# Substitutions in an antibody Fv against a Rhizobium response regulator

The target was a response regulator transcription factor from Rhizobium.

Target sequence: MQDTTIHITPREKEVLQLQCEGKTAAEMSTILSLSAHTVRTYQARIKEKAGVYKDTALVAFAFRHGWVE

Starting Fv, with heavy (H:) and light (L:) chains each numbered sequentially: VH: QVQLVQSGAEVKKPGSSVKVSCKASGGSSSVSIVSWVRQAPGQGLEWMGWINTLVGETNYAQKFQGRVIITADESSNTAYMELNSLKSEDTAVYYCAKLNFKFTFSDSPNSDRYFDIWGQGTMVTVSS VL: DIVLTQTPLSLPVSLGDQASISCRSSQSLVDLNGDTQLHWYLQKPGQSPKLLIYKVSNRFSGVPDRFSGSGSGTDFTLKISRVEAEDLGVYFCSQARYTPTLTFGAGTKLELK

Co-folded model of the target and the binder:
């Protein structure tokens, strides 16, 4: 059971939530006080954790897996 | 204990199509990446593509783009690989395998991306 | 495209020998998390491939300690300290650094002299 758990960090969840609300990387950068590079790094890490390649697949995964509502 | 059970061997004519199934049984119905890998007689392993079964996203090896269709039916825990326009060179054993895709918390480096469970293989023979 | 080159392609041995298999990648396999996504699989005659070593040097569950992996970035080695009959088969290295693409080496057949 423990071996199948996929966790995202609180910061990753903040980025993911804003992405699922349709925010751009620039908007997220402003809202979270992060560089655009850092936002894109979080997005890449979340995609790797979810085993998806495309941003639209990440959004679908986030809702279906229950990372966001 | 998760097991991957594949459909039986098939004999096909050139130009036809084949669809191989891969059913996951045992364990929980968690998110998985199901990959398809083939092996021609006496040859090595050749990755064909994969599907994320939760969202249906597929990714195909360039060589098979346009000929392979990978799908999944979440309700039956079954993935499928369809290969079209078969040629004699497509004679091979076709395997499905589960890609273990897991990251641990934080910025610490720890990620898993390897095939930990394999199906028994499905022989597909293409002959005239 | 990333290429994995295995040497040798055939490795004849006597039981009890030490065996060494090389895998070279055309590009670094170190990912953004600092993990090196190079894995080894064993396919015994008539069987499906099975995971042997993941991320360069980690033995998968149930793999005997006579198997060890080493390497860095682009050059990797699998060693068997004392070959047993059950170790015969084909060994493949594989990369998962450059997703979505996954790649296998051509394989090394470990066989009796």
């Amino acid at each position: 059971m423990q071996d199948t758990t996929i966790h995202i960090t609180p910061r990753e969840k903040e980025v993911l939530q804003l992405q699922c609300e349709g925010k751009t990387a620039a908007e997220m950068s402003t809202i979270l006080s992060l560089s655009a590079h850092t936002v894109r790094t979080y997005q890449a890490r979340i995609k790797e954790k979810a085993g998806v390649y495309k941003d639209t697949a990440l959004v679908a995964f986030a809702f279906r897996h229950g990372w966001v509502e | 204990q998760v097991q991957l059970v594949q459909s039986g061997a098939e004999v096909k004519k050139p130009g036809s199509s084949v669809k191989v199934s891969c059913k996951a049984s045992g364990g929980s119905s968690s998110v998985s990446i199901v990959s398809w890998v083939r092996q021609a007689p006496g040859q090595g392993l050749e990755w064909m593509g994969w599907i994320n079964t939760l969202v249906g996203e597929t990714n195909y090896a360039q060589k098979f783009q346009g000929r392979v269709i990978i799908t999944a039916d979440e309700s039956s825990n079954t993935a499928y690989m369809e290969l079209n326009s078969l040629k004699s060179e497509d004679t091979a054993v076709y395997y499905c395998a589960k890609l273990n895709f897991k990251f641990t918390f934080s910025d610490s480096p720890n990620s898993d991306r390897y095939f930990d469970i394999w199906g028994q293989g499905t022989m597909v023979t293409v002959s005239s | 495209d990333i290429v994995l080159t295995q040497t040798p392609l055939s490795l004849p041995v006597s039981l009890g020998d030490q065996a060494s298999i090389s895998c070279r990648s055309s590009q670094s396999l170190v990912d953004l998390n600092g993990d090196t996504q190079l894995h080894w699989y064993l396919q015994k005659p008539g069987q499906s491939p099975k995971l042997l070593i993941y991320k360069v040097s980690n033995r998968f569950s149930g793999v005997p300690d006579r198997f060890s992996g080493s390497g860095s970035g682009t050059d990797f080695t699998l060693k068997i300290s004392r070959v047993e009959a059950e170790d015969l088969g084909v060994y493949f290295c594989s990369q998962a650094r450059y997703t979505p693409t996954l790649t296998f080496g051509a394989g090394t057949k470990l066989e009796l002299k």

All structures and binding outcomes here were predicted by computation, not measured.

## 1. H:p.Arg113Ser

The CDR-H3 substitution H:p.Arg113Ser was predicted to be tolerated, scoring about level with the starting design, which remained the current lead. Arginine had formed a salt bridge with target Glu48, whereas the short, neutral serine only grazed target Ile6. Meanwhile, L:Asn33 gained a hydrogen bond to target Arg45. Either the salt bridge contributed little or the new bond offset its loss.

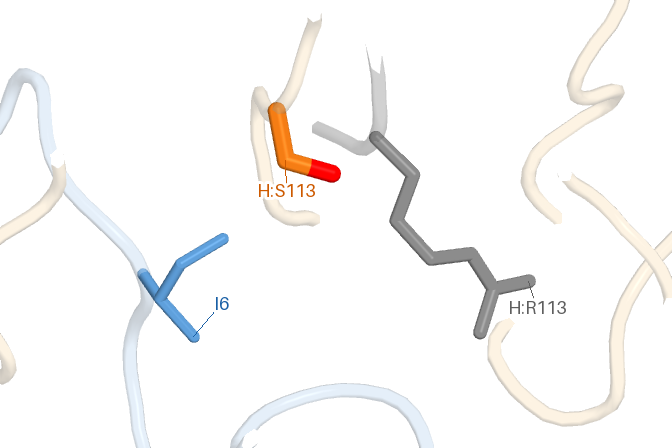
H:p.Arg113Ser near target Ile6, with the old binder laid onto the new pose, the old side chain gray, the new one orange and the target blue. Throughout, dashed lines are the polar contacts of just the one model drawn; a bond that most other predictions lack is treated as absent in the text.

## 2. L:p.Pro100Val

In CDR-L3, L:p.Pro100Val was predicted to diminish binding and was dropped. The proline had rested against target Tyr53, but the valine variant could not be placed reliably on the target. Proline both stacks well on aromatic rings and restricts its own backbone, and valine, although similarly nonpolar, may have failed in either role.

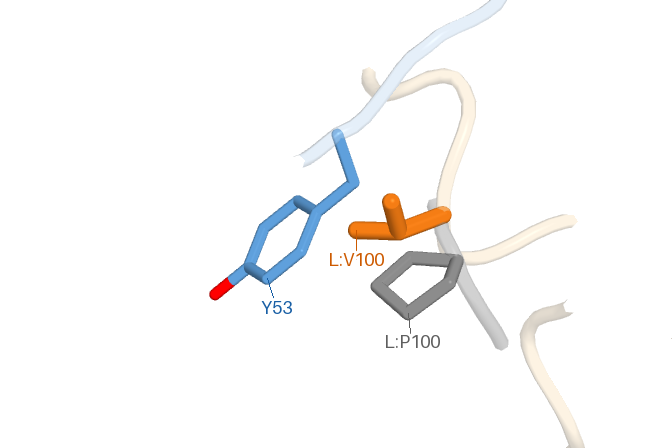
L:p.Pro100Val beside target Tyr53.

## 3. H:p.Asn59Gly

The predicted effect of H:p.Asn59Gly in CDR-H2 was neutral, and the current lead was unchanged. Asparagine had made only glancing contact with target Tyr53 and Lys54. Glycine made no persistent contact, while H:Trp50 came to lie against target Tyr53. The amide at this edge of the interface appeared dispensable.

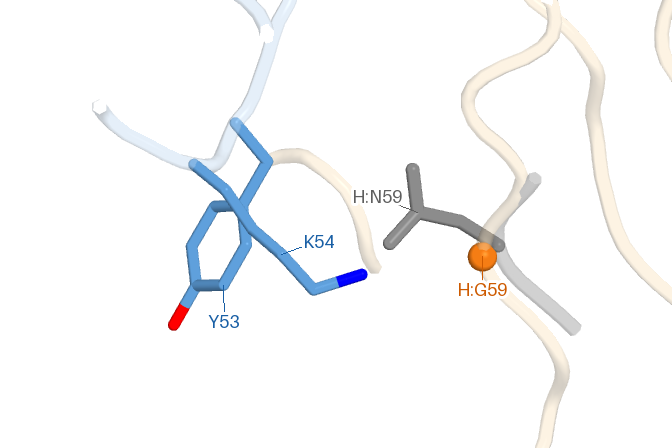
H:p.Asn59Gly with target Tyr53 and Lys54.

## 4. H:p.Asn52Tyr

The CDR-H2 variant H:p.Asn52Tyr scored below the current lead and was set aside. Asparagine had hydrogen-bonded to the backbone of target Ala50 and Gly51; with tyrosine, no dependable binding arrangement emerged. A small amide can approach the exposed main chain around a glycine closely, and a bulky phenol probably could not reproduce that geometry.

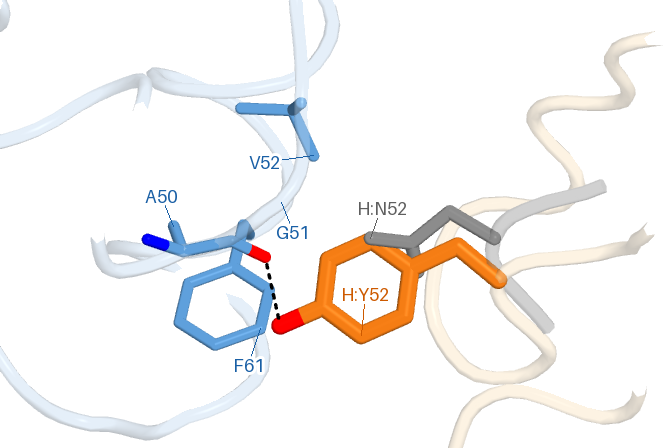
H:p.Asn52Tyr with target Ala50, Gly51, Val52 and Phe61.

## 5. H:p.Val55Asp

H:p.Val55Asp, also in CDR-H2, was predicted to be damaging and was not kept. Valine had packed against target Ala60 and Phe61. The variant's pose was too uncertain to assign new contacts, but a plausible cost was stripping water from a carboxylate to set it on this nonpolar patch.

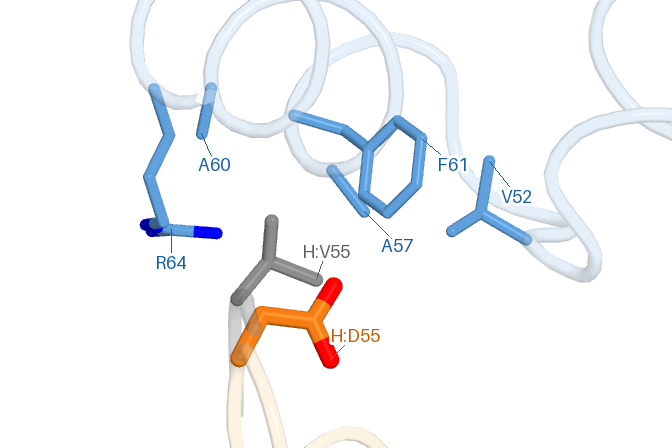
H:p.Val55Asp among target Val52, Ala57, Ala60, Phe61 and Arg64.

## 6. H:p.Val55Leu

At the same position, H:p.Val55Leu had a negative predicted effect, so valine stayed. Its contacts with target Ala60 and Phe61 again gave way to an unresolved pose. Since leucine is hydrophobic, charge alone could not account for both results at this site. The patch on the target helix seemed to favor the compact, β-branched shape of valine.

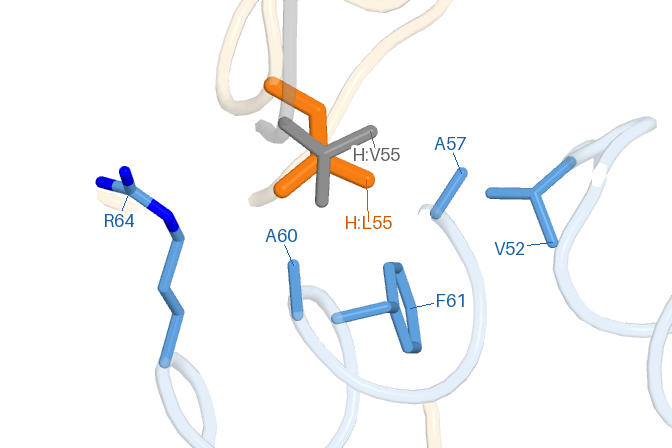
H:p.Val55Leu among target Val52, Ala57, Ala60, Phe61 and Arg64.

## 7. H:p.Pro109Ser

In CDR-H3, H:p.Pro109Ser was predicted to boost binding, and the variant became the current lead. Proline had made no lasting contact, whereas serine hydrogen-bonded to target Lys49. Elsewhere, H:Trp50 settled against target Gly51, H:Leu99 packed against target Thr4, and H:Asn100 formed a main-chain hydrogen bond with that threonine.

In this lead, the backbones of H:Lys102 and H:Thr104 also paired with the target's N-terminal segment, much as neighboring β-strands do. Besides supplying a hydroxyl, the substitution removed the constraint of the proline ring, which may have let the loop lie along that segment.

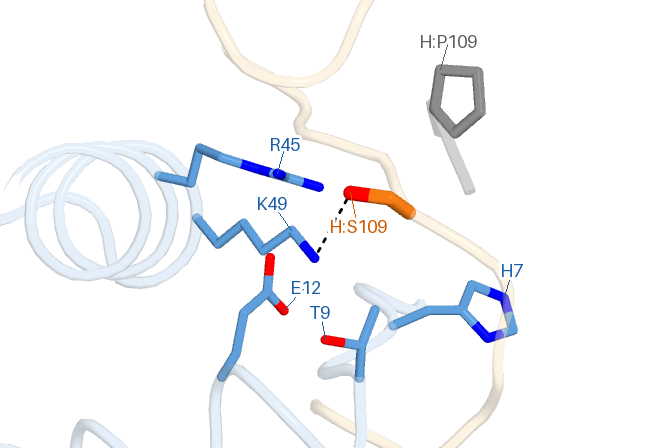
H:p.Pro109Ser with target His7, Thr9, Glu12, Arg45 and Lys49, the old binder overlaid on the new pose.

## 8. H:p.Leu54Phe

The CDR-H2 variant H:p.Leu54Phe scored below the current lead and was discarded. Like leucine, phenylalanine lay against target Phe61, Arg64 and His65, with its backbone hydrogen-bonded to that arginine, so the local contacts did not explain the result.

The differences lay further off. H:Trp50, H:Leu99 and H:Asn100 lost their packing with target Gly51, Thr4 and Asp3, respectively, while H:Phe101 reached target Gly51 and H:Arg113 formed a salt bridge with target Glu48. Accommodating the larger ring may have unsettled the neighboring loop.

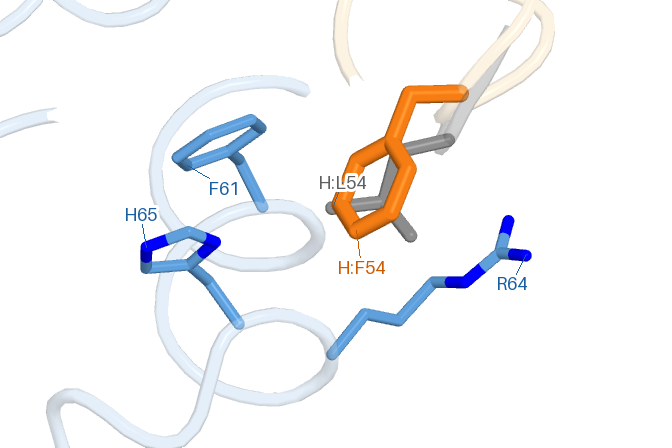
H:p.Leu54Phe with target Phe61, Arg64 and His65.

## 9. H:p.Thr104Phe

H:p.Thr104Phe in CDR-H3 was predicted to be severely damaging and was rejected. Threonine had packed against target Thr5 and His7 while its main chain bonded to that of target Ile6 and Ile8. Phenylalanine kept the packing but lost the hydrogen bonds. H:Leu99 and H:Asn100 also lost contacts at target Asp3 and Thr4, although H:Phe101 met target Gly51 and the H:Arg113 salt bridge returned. Threonine favors an extended backbone, so its value probably lay in supporting the strand pairing.

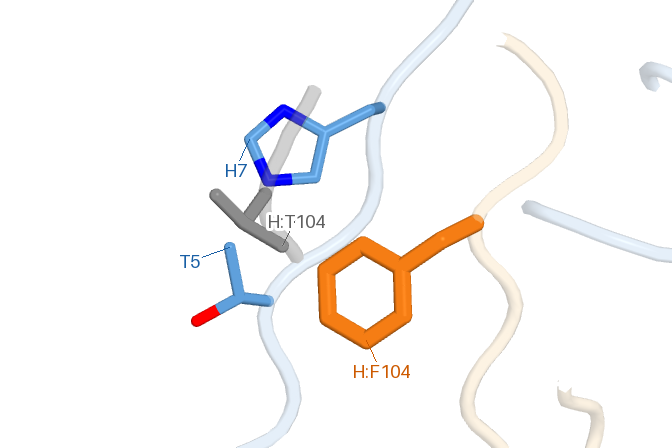
H:p.Thr104Phe with target Thr5 and His7, the old binder overlaid on the new pose.

## 10. H:p.Lys102Asp

The CDR-H3 variant H:p.Lys102Asp scored far below the current lead, which was retained. Lysine had lain against target Asp3 and Thr5, with main-chain bonds to target Thr4 and Ile6. Aspartate held no stable contact, and the binder shifted, losing packing by H:Trp50, H:Leu99 and H:Asn100 while regaining the H:Arg113 salt bridge. Replacing a long, positive side chain with a short, negative one beside target Asp3 plausibly introduced repulsion, and aspartate is also a poor strand former.

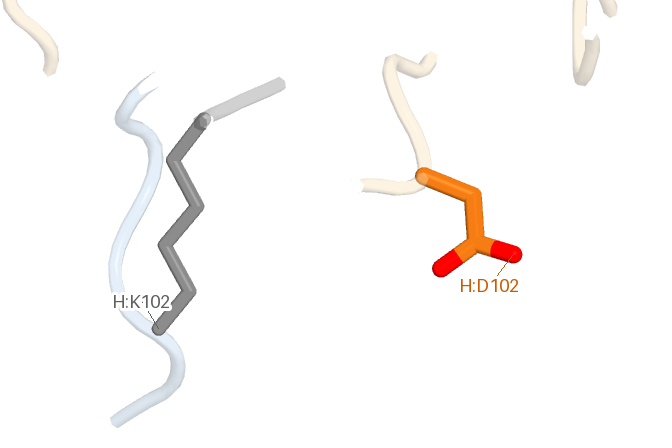
H:p.Lys102Asp, with the old binder overlaid on the new pose and no target residue near enough to draw.

## 11. H:p.Asn100Phe

In the same loop, H:p.Asn100Phe was predicted to diminish binding and was not carried forward. Asparagine had touched target Asp3 and shared a backbone hydrogen bond with target Thr4; phenylalanine found no consistent partner. The pose moved, taking H:Leu99 and H:Phe101 off target Thr4. H:Phe101 replaced H:Trp50 at target Gly51, and H:Phe105 met target His7. A large aromatic group may have fitted poorly beside this polar end of the target, forcing the rearrangement.

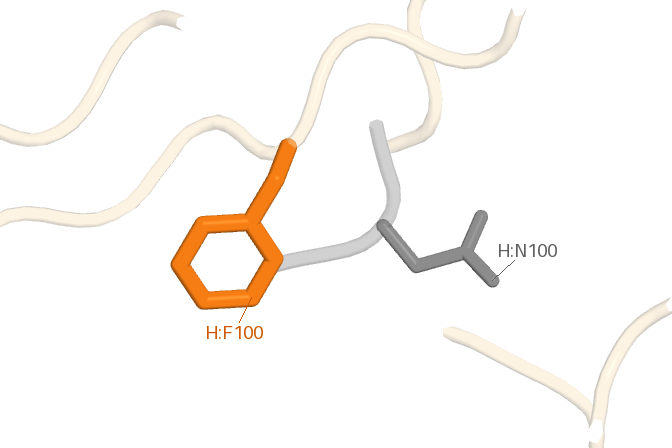
H:p.Asn100Phe, with the old binder overlaid on the new pose and no target residue within drawing range.

## 12. H:p.Phe101Leu

The adjacent substitution H:p.Phe101Leu was predicted to be advantageous and joined H:p.Pro109Ser in the current lead. Phenylalanine had contacted target Thr4 and Ile6, whereas leucine kept only the isoleucine. H:Asn100 lost its packing with target Asp3, and both it and H:Lys102 lost their backbone bonds to target Thr4.

These losses did not explain the improvement, though a smaller aliphatic side chain may have fitted more easily against target Ile6. They did suggest that the H:Asn100 contacts were expendable, and that the preceding variant had suffered more from bulk or the shifted pose.

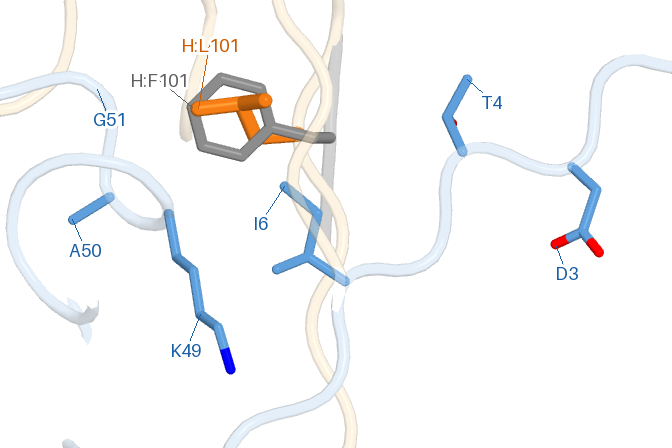
H:p.Phe101Leu with target Asp3, Thr4, Ile6, Lys49, Ala50 and Gly51.

## 13. H:p.Ser111Pro

The predicted effect of H:p.Ser111Pro in CDR-H3 was strongly negative, and serine was kept. It had only brushed target Glu48 and Lys49. Proline packed against that lysine and the H:Arg113 salt bridge reappeared, but the binder changed position. H:Lys102 lost its backbone bond to target Ile6, and H:Phe103 left target Ile8 and Ala50. Proline restricts backbone rotation and lacks an amide hydrogen, so it probably distorted the loop at the expense of more valuable contacts.

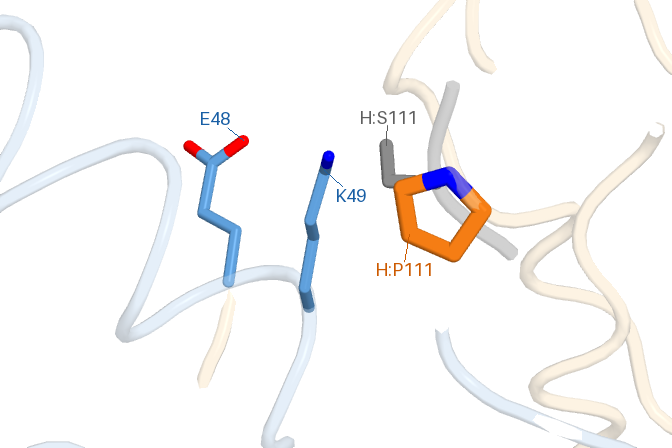
H:p.Ser111Pro beside target Glu48 and Lys49.

## 14. L:p.Leu32Lys

In CDR-L1, L:p.Leu32Lys was predicted to diminish binding sharply and was dropped. Leucine had rested on Ala44 and Glu48 of a target helix. Lysine formed no salt bridge with that glutamate and merely skimmed target Thr41.

H:Thr104, H:Ser108 and H:Asn110 lost packing with target Thr5, His7 and Ile6, respectively. Restored backbone bonds to target Thr4 and a contact between H:Trp50 and target Tyr53 did not compensate. Despite the nearby acid, this helical surface appeared to prefer nonpolar cover to a complementary charge.

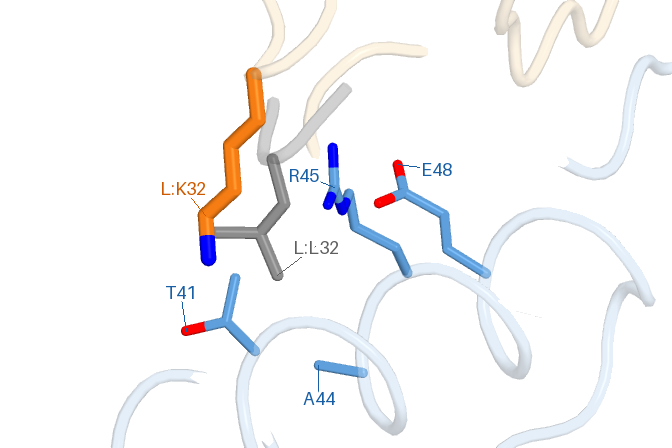
L:p.Leu32Lys with target Thr41, Ala44, Arg45 and Glu48.

## 15. L:p.Asn33Phe

The CDR-L1 variant L:p.Asn33Phe scored below the current lead and was not adopted. Asparagine had contacted target Arg45, while phenylalanine spread across target Arg45, Glu48 and Lys49. Other contacts formed at target Thr4 and Tyr53, and a like-charge approach between L:Asp31 and target Glu48 disappeared. However, H:Phe103 lost target Lys49 and H:Asn110 lost its packing with target His7. The ring may have competed with CDR-H3 for the lysine, or shielded charged groups from water without offering them polar partners.

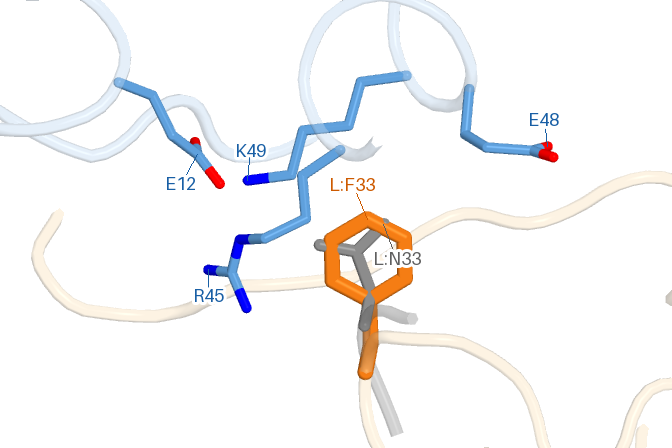
L:p.Asn33Phe with target Glu12, Arg45, Glu48 and Lys49.

## The resulting design and the target's preferences

The best design carried H:p.Phe101Leu/H:p.Pro109Ser. It scored far above the starting Fv, and its interface was predicted with moderate confidence.

Final sequence: VH: QVQLVQSGAEVKKPGSSVKVSCKASGGSSSVSIVSWVRQAPGQGLEWMGWINTLVGETNYAQKFQGRVIITADESSNTAYMELNSLKSEDTAVYYCAKLNLKFTFSDSSNSDRYFDIWGQGTMVTVSS VL: DIVLTQTPLSLPVSLGDQASISCRSSQSLVDLNGDTQLHWYLQKPGQSPKLLIYKVSNRFSGVPDRFSGSGSGTDFTLKISRVEAEDLGVYFCSQARYTPTLTFGAGTKLELK

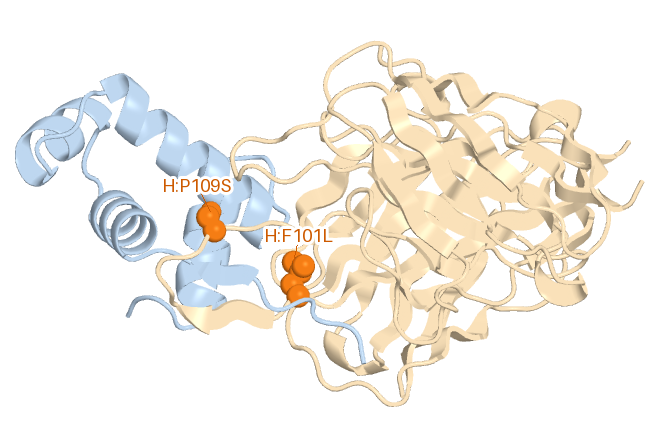
The whole final complex, with the target pale blue, the binder pale orange and the side chains of H:p.Phe101Leu/H:p.Pro109Ser as orange spheres.

The predictions favored a CDR-H3 able to pair with the target's N-terminal strand, using the backbones of H:Lys102, H:Thr104 and H:Ser106 against target Ile6 and Ile8. They preferred lysine to aspartate at H:102, threonine to phenylalanine at H:104 and leucine to phenylalanine at H:101. Serine outperformed proline both at H:111 and at H:109, where it bonded to target Lys49. The aromatic H:Phe103 and H:Phe105 both packed against target Ile8 and Trp67, among other residues, although neither was varied.

Around that loop, the predictions favored a small amide at H:52 for the backbone of target Ala50 and Gly51, and the aliphatic H:Leu54 and H:Val55 around target Phe61. In the light chain, they favored L:Pro100 on target Tyr53, nonpolar L:Leu32 on target Ala44 and Glu48, and polar L:Asn33 beside target Arg45.

They disfavored charge in place of H:Val55 or L:Leu32, extra bulk at H:55, and new aromatic rings at H:52, H:54, H:100, H:104 and L:33. Neither a salt bridge to target Glu48 nor broader local packing was enough to improve predicted binding when the fit of CDR-H3 was disturbed.